The target is the eukaryotic ubiquitin-related modifier 1 homolog.

Target sequence: MNSELEITLNFSGGAELLFGKIKLHTVKLPSQETWCMKKLLVWIKENLLKERPELFLQGGTVRPGILVLVNNADWELVGQLDYNLQNKDEIVFISTLHGG

Starting nanobody, numbered sequentially along the chain: QVQLVESGGGLVQAGDSLRLSCAASGRFFRYFSMGWFRQALGKEREFVAVIEGIGGSTYYTDSVKGRFTISRDNAKNTVYLQMNSLKPEDTAVYYCARARGDIDSDSVDESDYRYWGQGTQVTVSS

Co-folded model of the target and the binder:
């Protein structure tokens, strides 16, 4: 079996509309390299995002008003873009600007 | 760490009603789908109902539609299952579960739920 990081991504609060209305995604990433959140955001844009990338990403990070949770903690607590993914991580993106 | 504690189970007669409650810990409760599952003796755990965190859409397994109502109170971090017209077939341990995120309301797969309560027994005598 190939060694892979398995992570879950959840998009909600309207963010899922940018991803074909699919909220929960299980993805597998090659584990030969370190994956940080910044690299994951690029991967999400290239592999999952269906439309309107400016509504998800701005300036190399999530658009203002998107809440990012890593394993039930605000990503601010774990280093934001510099957070290194771990196997079985659960990442949640919630759009909150439109009545939350 | 998310903790879920169910309450409200008991012994009732067929036709009675019960309301189950599930108190959840954590600041982000309102953003996550919550579900109820049940496990009868000698059977696999089965989906009962789910309520979305955002939007509040609900979905029920066919055998409980029209009799059970799932609801939530985000101010109290609590999800409820109102069970009306109970039947002996509803006898089970009922589990509250929190999903890995806000998921589609028709998601019945146990693997979409990360955190589980200890369960509360509901027994419906004929």
């Amino acid at each position: 079996m190939n060694s892979e990081l398995e992570i879950t991504l959840n998009f909600s609060g309207g963010a899922e509309l940018l991803f074909g209305k699919i909220k929960l995604h299980t993805v597998k990433l090659p584990s030969q390299e370190t994956w940080c959140m910044k690299k994951l955001l690029v991967w999400i844009k290239e592999n999952l995002l269906k439309e309107r990338p400016e509504l998800f990403l701005q300036g190399g990070t999530v658009r203002p008003g998107i809440l990012v949770l890593v394993n039930n903690a605000d990503w601010e607590l774990v280093g934001q873009l510099d957070y290194n993914l771990q196997n079985k991580d659960e990442i949640v993106f919630i759009s909150t600007l439109h009545g939350g | 760490q998310v903790q879920l504690v169910e309450s409200g189970g008991g012994l009732v007669q067929a036709g009675d009603s019960l309301r189950l409650s599930c108190a959840a810990s954590g600041r982000f409760f309102r953003y996550f789908s919550m579900g109820w599952f049940r496990q009868a003796l000698g059977k696999e755990r089965e989906f009962v109902a789910v309520i979305e965190g955002i939007g509040g859409s609900t979905y029920y397994t066919d055998s409980v539609k029209g009799r059970f109502t799932i609801s939530r109170d985000n101010a109290k971090n609590t999800v409820y299952l109102q069970m009306n017209s109970l039947k002996p077939e509803d006898t089970a341990v009922y589990y509250c579960a929190r999903a890995r995120g806000d998921i589609d309301s028709d998601s019945v797969d146990e693997s979409d739920y990360r955190y589980w309560g200890q369960g509360t027994q509901v027994t419906v005598s004929s």

All structures and outcomes described here are computed, and no affinity has been measured to support them.

## Variant 1: positions 54 and 114

Ile54→Tyr/Arg114→Met underperforms the starting design, which is the initial template, by a wide margin in silico. In the template, Ile54 of CDR2 rests against target Ser12 and Gly13, while Arg114 of CDR3 forms a salt bridge with target Glu90. The variant cannot be placed reliably on the target. Tyrosine may be too bulky for its site, and methionine cannot pair with a carboxylate, but the two effects are inseparable here.

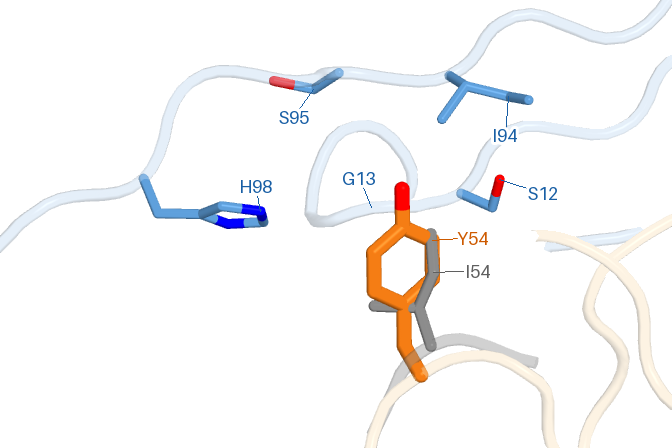
Ile54→Tyr with target Ser12, Gly13, Ile94, Ser95 and His98, showing the old side chain in gray, the new one in orange and target residues in blue. In every panel, a dashed line is a polar contact in that particular model; the discussion ignores those that don't recur across predictions.

## Variant 2: positions 101 and 102

Gly101→Ala/Asp102→Tyr also underperforms heavily in silico. These CDR3 neighbours lie at target Asn10, which Gly101 grazes and Asp102 engages through a backbone hydrogen bond. With both side chains enlarged, no dependable binding mode emerges. The loop may need to approach this strand closely, although either mutation could be responsible.

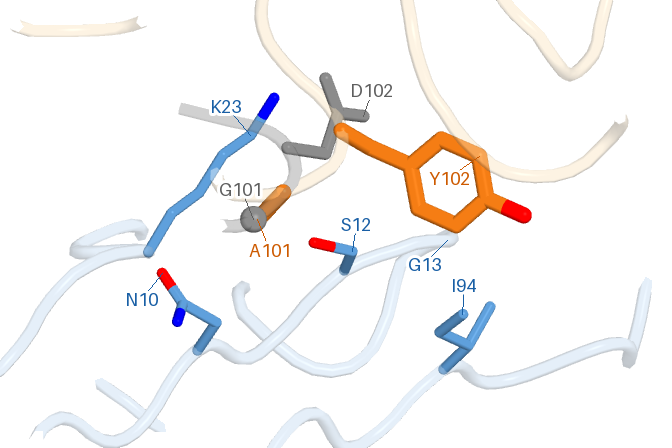
Gly101→Ala/Asp102→Tyr with target Asn10, Ser12, Gly13, Lys23 and Ile94.

## Variant 3: positions 112 and 115

In silico, Asp112→Glu/Tyr115→Ile underperforms the template. Within CDR3, Asp112 originally sits against target Leu24 and Tyr115 brushes target Asn72. Neither replacement maintains a contact, and the binder's unmutated Ile103 loses its packing against Leu24 as well. This suggests a disturbance that spreads through the loop. The starting design remains the template.

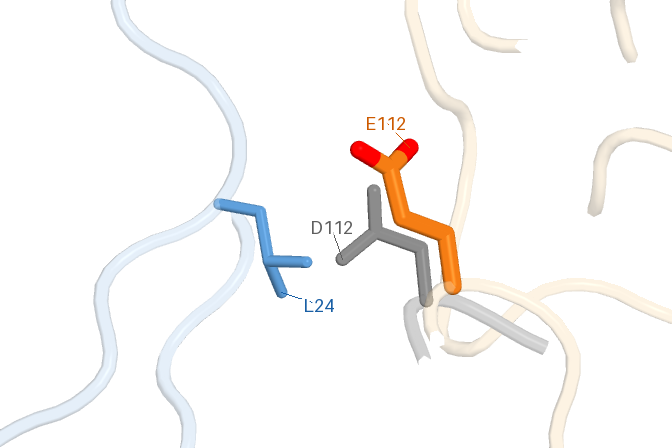
Asp112→Glu with target Leu24.

## Variant 4: position 102

Asp102→Tyr on its own greatly underperforms in silico. The template's backbone hydrogen bond to target Asn10 gives way to a complex with no reliable arrangement. This mutation is therefore sufficient to account for variant 2. A backbone bond does not make the side chain irrelevant: a large ring may prevent the main chain from reaching its partner.

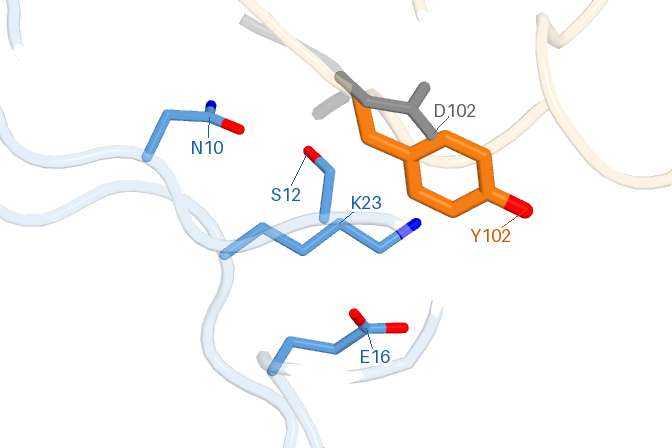
Asp102→Tyr with target Asn10, Ser12, Glu16 and Lys23.

## Variant 5: position 112

Asp112→Asn outperforms the starting design in silico and becomes the template. The new residue touches target Leu24 more lightly than aspartate did, so added contact does not explain the gain. Asparagine keeps nearly the same shape without the negative charge, which plausibly lowers the cost of lying beside a hydrophobic side chain.

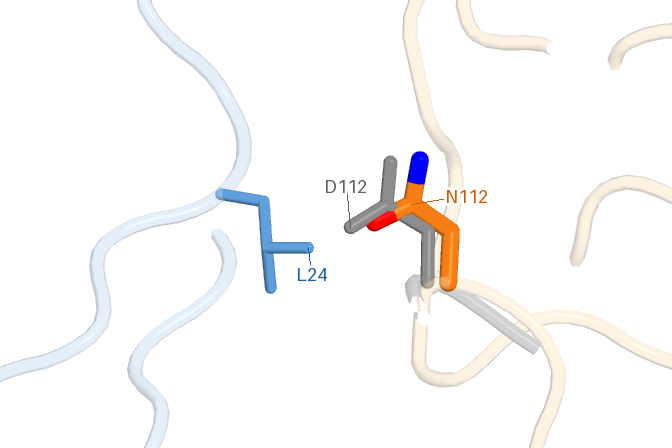
Asp112→Asn with target Leu24.

## Variant 6: position 101

With Gly101→Ser, the design underperforms sharply in silico. Glycine makes only a glancing contact with target Asn10, yet serine leaves the nanobody without a credible placement. Glycine takes up minimal space and permits backbone angles that other residues disfavor, and CDR3 may rely on either property.

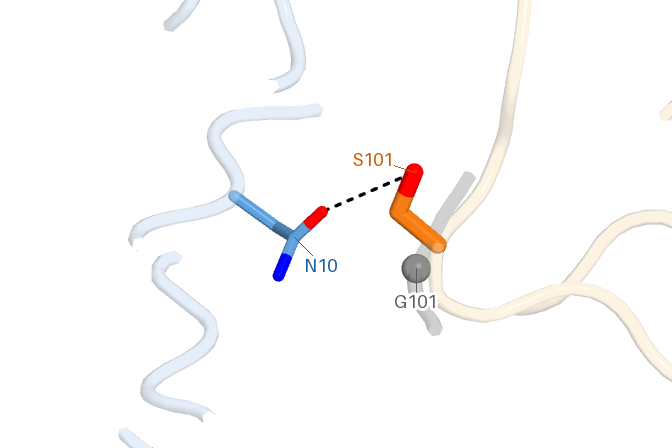
Gly101→Ser with target Asn10.

## Variant 7: positions 54 and 114

Ile54→Ser/Arg114→Lys substantially underperforms the template in silico. Lys114 preserves both the packing and the salt bridge with target Glu90. Ser54, however, gives up isoleucine's contacts with target Ser12 and Gly13 and merely skims target Lys23, while the binder's Phe28 loses contact with target Asn72. The lost nonpolar surface at position 54 is the more visible explanation, though a cost from lysine cannot be excluded.

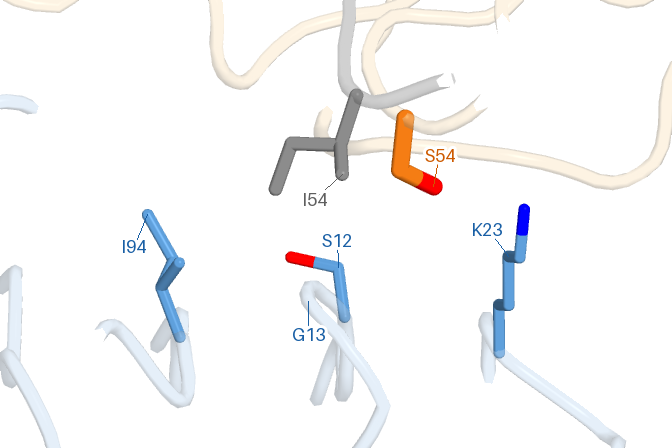
Ile54→Ser with target Ser12, Gly13, Lys23 and Ile94.

## Variant 8: positions 104 and 114

Asp104→Asn/Arg114→Asp markedly underperforms in silico and yields no trustworthy complex. In the template, Asp104 of CDR3 only brushes target Lys21 and Lys23, whereas Arg114 pairs with target Glu90. Reversing the charge at 114 would replace that attraction with repulsion. This is the likelier cause, but the variant does not isolate it.

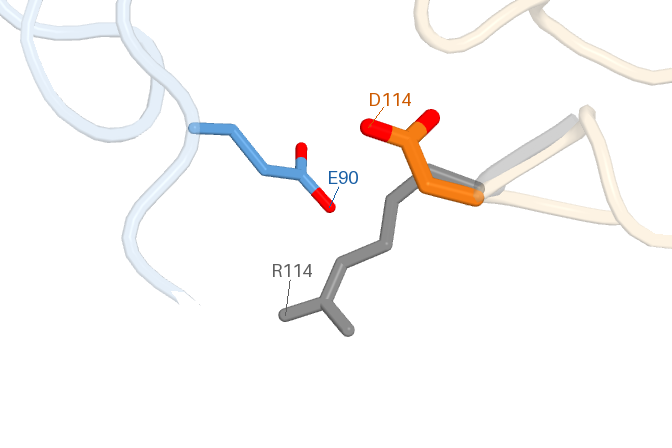
Arg114→Asp with target Glu90, the variant being superimposed on the earlier design's pose.

## Variant 9: positions 52 and 104

The pair Glu52→Ala/Asp104→Ile underperforms by a large margin in silico. Glu52 of CDR2 had formed a salt bridge with target Lys23, and Asp104 had lain at the edge of target Lys21 and Lys23. With both acids replaced by nonpolar residues, the binding mode becomes uncertain. These lysines probably need polar partners, though the share of each mutation is unknown.

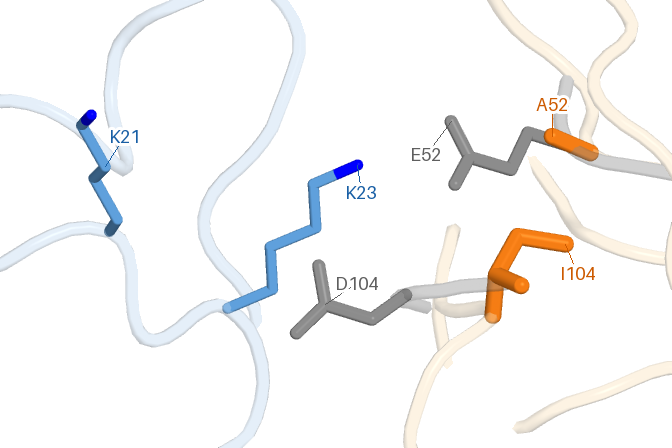
Glu52→Ala/Asp104→Ile with target Lys21 and Lys23.

## Variant 10: positions 103 and 114

Ile103→Glu/Arg114→Asn severely underperforms in silico, again without a well-defined placement. The first mutation puts a charge where isoleucine lay against target Leu24, and the second removes the positive partner of target Glu90. Either mismatch could be enough, and together the mutations make CDR3 more negative near an acidic target residue.

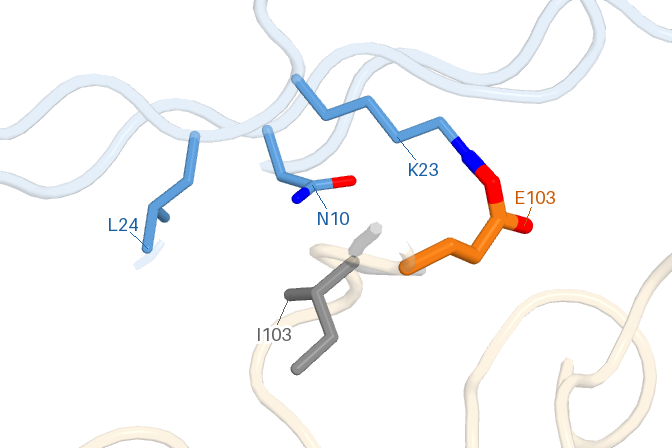
Ile103→Glu with target Asn10, Lys23 and Leu24.

## Variant 11: position 115

In silico, Tyr115→Leu underperforms considerably. Tyrosine's contact with target Asn72 is marginal, and leucine makes no persistent contact at all. So small a change at the interface hardly explains so large a loss. The ring may support the base of CDR3, or its hydroxyl may matter near Asn72; the isoleucine in variant 3 likewise offers neither.

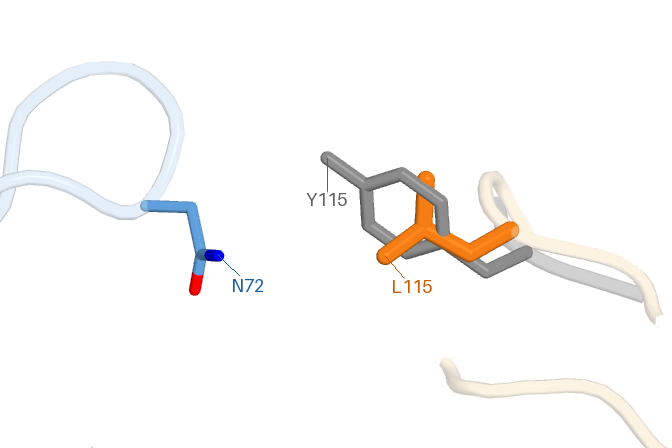
Tyr115→Leu with target Asn72.

## Variant 12: positions 101 and 115

Gly101→Ala/Tyr115→Asn strongly underperforms the template in silico. Neither new residue keeps its predecessor's light contact, with target Asn10 and Asn72 respectively, and the interface rearranges elsewhere. The binder's Phe28 exchanges target Asn72 for Asp74, and its Tyr31 gains target Thr96. Meanwhile, binder Phe32 loses target Val92, and binder Glu52 loses its salt bridge to Lys23. The new contacts evidently fail to compensate, and both mutated positions have already proved sensitive individually.

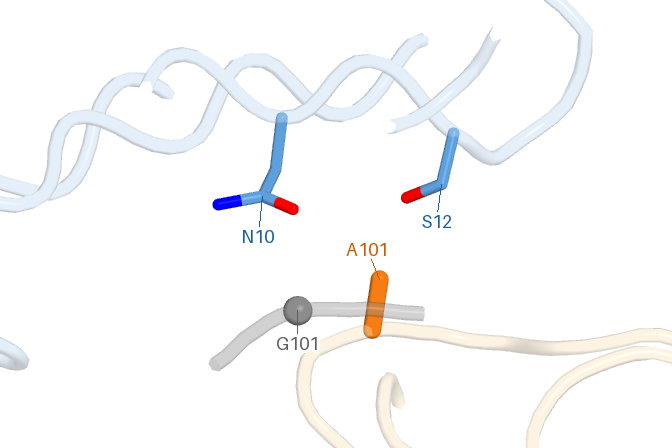
Gly101→Ala with target Asn10 and Ser12.

## Variant 13: positions 32 and 100

Phe32→Tyr/Arg100→Lys outperforms the template in silico, and both mutations are carried forward. In CDR1, Tyr32 retains phenylalanine's packing against target Leu69 and Val92. In CDR3, Lys100 still lies against target Glu90 but lacks arginine's salt bridge, while the binder's Val2 gains a contact with target Asn72. These changes do not clearly explain the improvement. Tyrosine preserves the aromatic fit while adding a hydroxyl, but neither mutation can be credited alone.

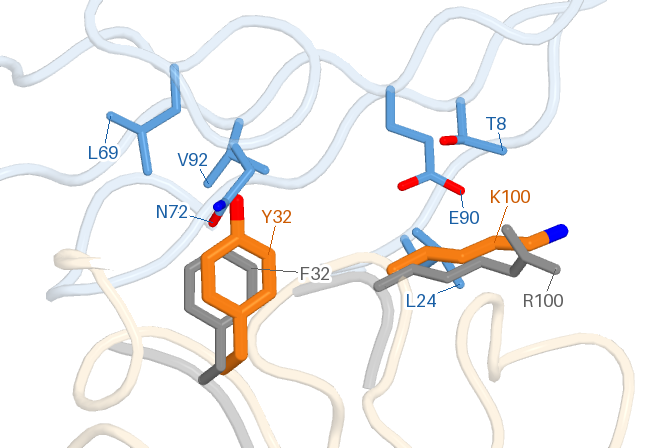
Phe32→Tyr/Arg100→Lys with target Thr8, Leu24, Leu69, Asn72, Glu90 and Val92.

## Variant 14: position 103

The conservative mutation Ile103→Leu outperforms in silico and joins the template. Leucine maintains the hydrophobic contact with target Leu24 and adds a backbone hydrogen bond to target Lys23. Because leucine branches one carbon farther from the main chain than isoleucine, it may let the loop settle into hydrogen-bonding range without sacrificing nonpolar surface.

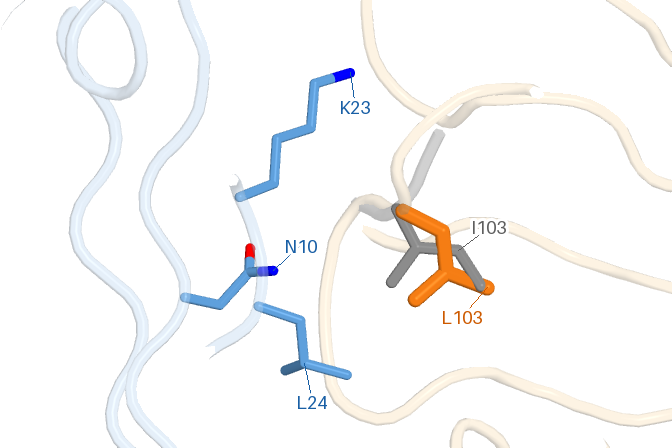
Ile103→Leu with target Asn10, Lys23 and Leu24.

## Variant 15: position 28

Phe28→Ile underperforms the updated template in silico. Both side chains contact target Leu69, Asn72 and Ala73 from CDR1, so no lost partner accounts for the result. A broad, flat ring probably covers this patch more completely than a smaller branched chain does, and phenylalanine is retained.

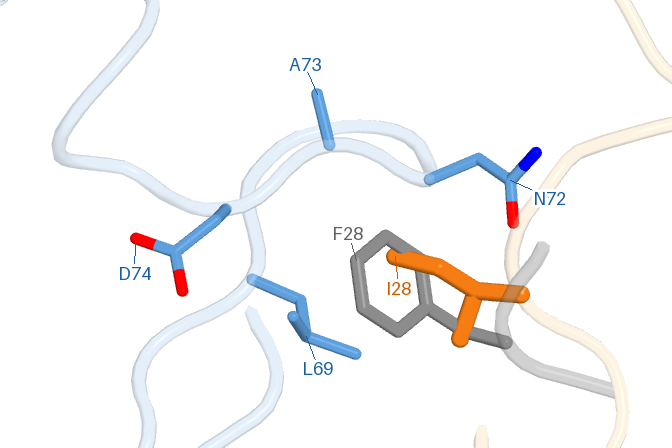
Phe28→Ile with target Leu69, Asn72, Ala73 and Asp74.

## Variant 16: position 102

Asp102→Asn underperforms in silico, though less severely than tyrosine did at this position. In the current template, Asp102 combines its backbone hydrogen bond to target Asn10 with a salt bridge to target Lys23. Asparagine keeps the hydrogen bond and meets target Ser12, but forfeits the salt bridge. Compact size thus appears to preserve the binding mode, with negative charge adding a further benefit.

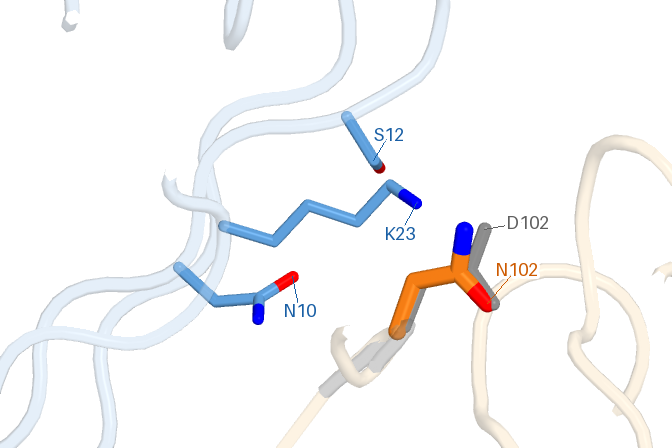
Asp102→Asn with target Asn10, Ser12 and Lys23.

## Variant 17: positions 98 and 102

Arg98→Asn/Asp102→Tyr underperforms drastically in silico and cannot be positioned with confidence. Arg98 of CDR3 had hydrogen-bonded to target Asn72, which the shorter asparagine may not reach, and Asp102 had engaged target Asn10 and Lys23. Since Tyr102 alone was enough to unsettle an earlier template, this variant says little about position 98.

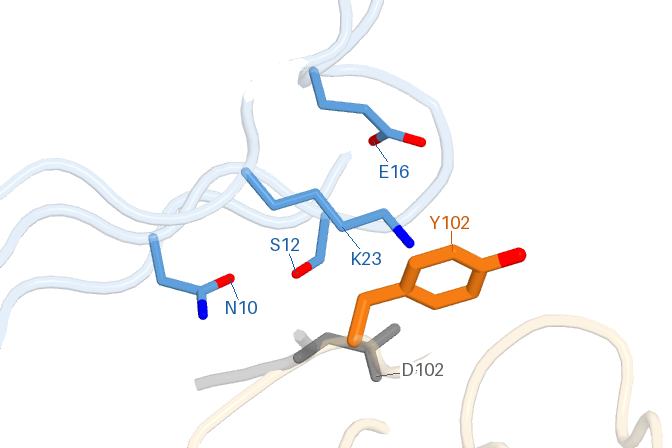
Asp102→Tyr with target Asn10, Ser12, Glu16 and Lys23.

## Variant 18: positions 100 and 104

In silico, Lys100→Arg/Asp104→Asn outperforms the template and replaces it. The restored Arg100 regains its salt bridge with target Glu90 and also lies against target Thr8. Asp104 had by now come to rest against target Lys23 and hydrogen-bond to its backbone; Asn104 keeps both interactions and adds a bond to the backbone of target Lys21. An amide can donate as well as accept hydrogen bonds, which suits an exposed main chain. Either mutation may contribute, and the presence of Asn104 here strengthens the suspicion that Asp114 undermined variant 8.

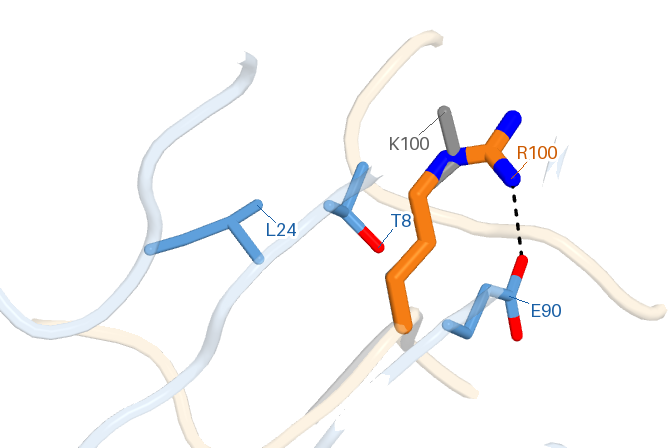
Lys100→Arg with target Thr8, Leu24 and Glu90.

## Variant 19: position 32

Tyr32→Asp underperforms by a wide margin in silico. Tyrosine covers target Leu69 and Val92, whereas the aspartate variant has no reliable binding mode. Removing the ring and placing a charge against these hydrophobic strand residues is probably doubly costly, consistent with both phenylalanine and tyrosine being accommodated here.

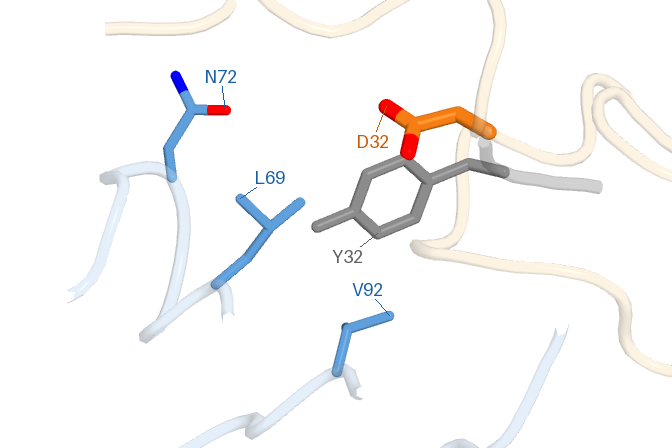
Tyr32→Asp with target Leu69, Asn72 and Val92.

## The resulting design

Variant 18 is the best design overall. It far outperforms the starting nanobody in silico, and its interface is predicted with confidence. It carries Phe32→Tyr/Ile103→Leu/Asp104→Asn/Asp112→Asn, with position 100 returned to arginine.

Final sequence: QVQLVESGGGLVQAGDSLRLSCAASGRFFRYYSMGWFRQALGKEREFVAVIEGIGGSTYYTDSVKGRFTISRDNAKNTVYLQMNSLKPEDTAVYYCARARGDLNSDSVDESNYRYWGQGTQVTVSS

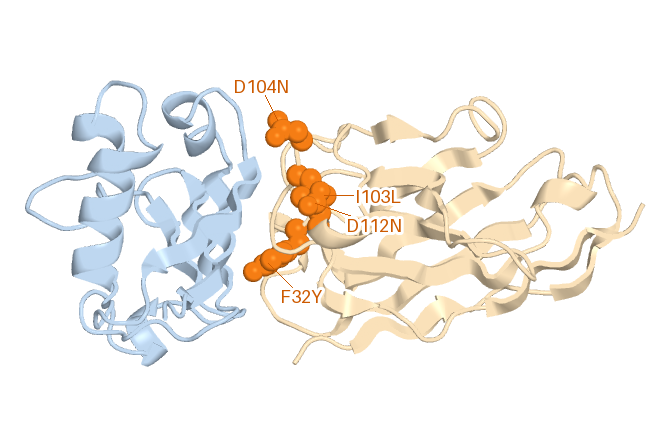
The final complex, with the target in pale blue, the binder in pale orange and side chains that differ from the start as orange spheres.

## What the predictions favor

The predictions favor aromatic CDR1 residues over the target's hydrophobic strands. Binder Phe28 covers target Leu69, Asn72 and Ala73, and binder Tyr32 covers target Leu69 and Val92. The binder's Tyr31, which was never varied, lies against target Leu67 and Ile94. Two aliphatic residues extend the nonpolar contact: binder Ile54 at target Ser12 and Gly13, and binder Leu103 at target Leu24.

Around this packing, the favored design matches charges. Binder Glu52 and Asp102 pair with target Lys23, and binder Arg100 and Arg114 pair with target Glu90, although only at position 102 is the charge tested in isolation. Neutral amides suit other sites, with binder Asn104 bonding to the target backbone at Lys21 and Lys23, and binder Asn112 resting beside target Leu24. The binder's Arg98 and Tyr115 both hydrogen-bond to target Asn72, while Gly101 and the compact Asp102 appear to allow a close approach to target Asn10.

The clearest changes to avoid in the binder are adding a side chain at 101, adding bulk or removing the charge at 102, and losing the aromatic ring at 28, 32 or 115. Replacing Glu52, Ile54 or Arg114, or placing a charge at 103, is also disfavored, but only on the evidence of paired mutations. Overall, the predictions favor small adjustments that preserve side-chain size while refining charge and hydrogen bonding.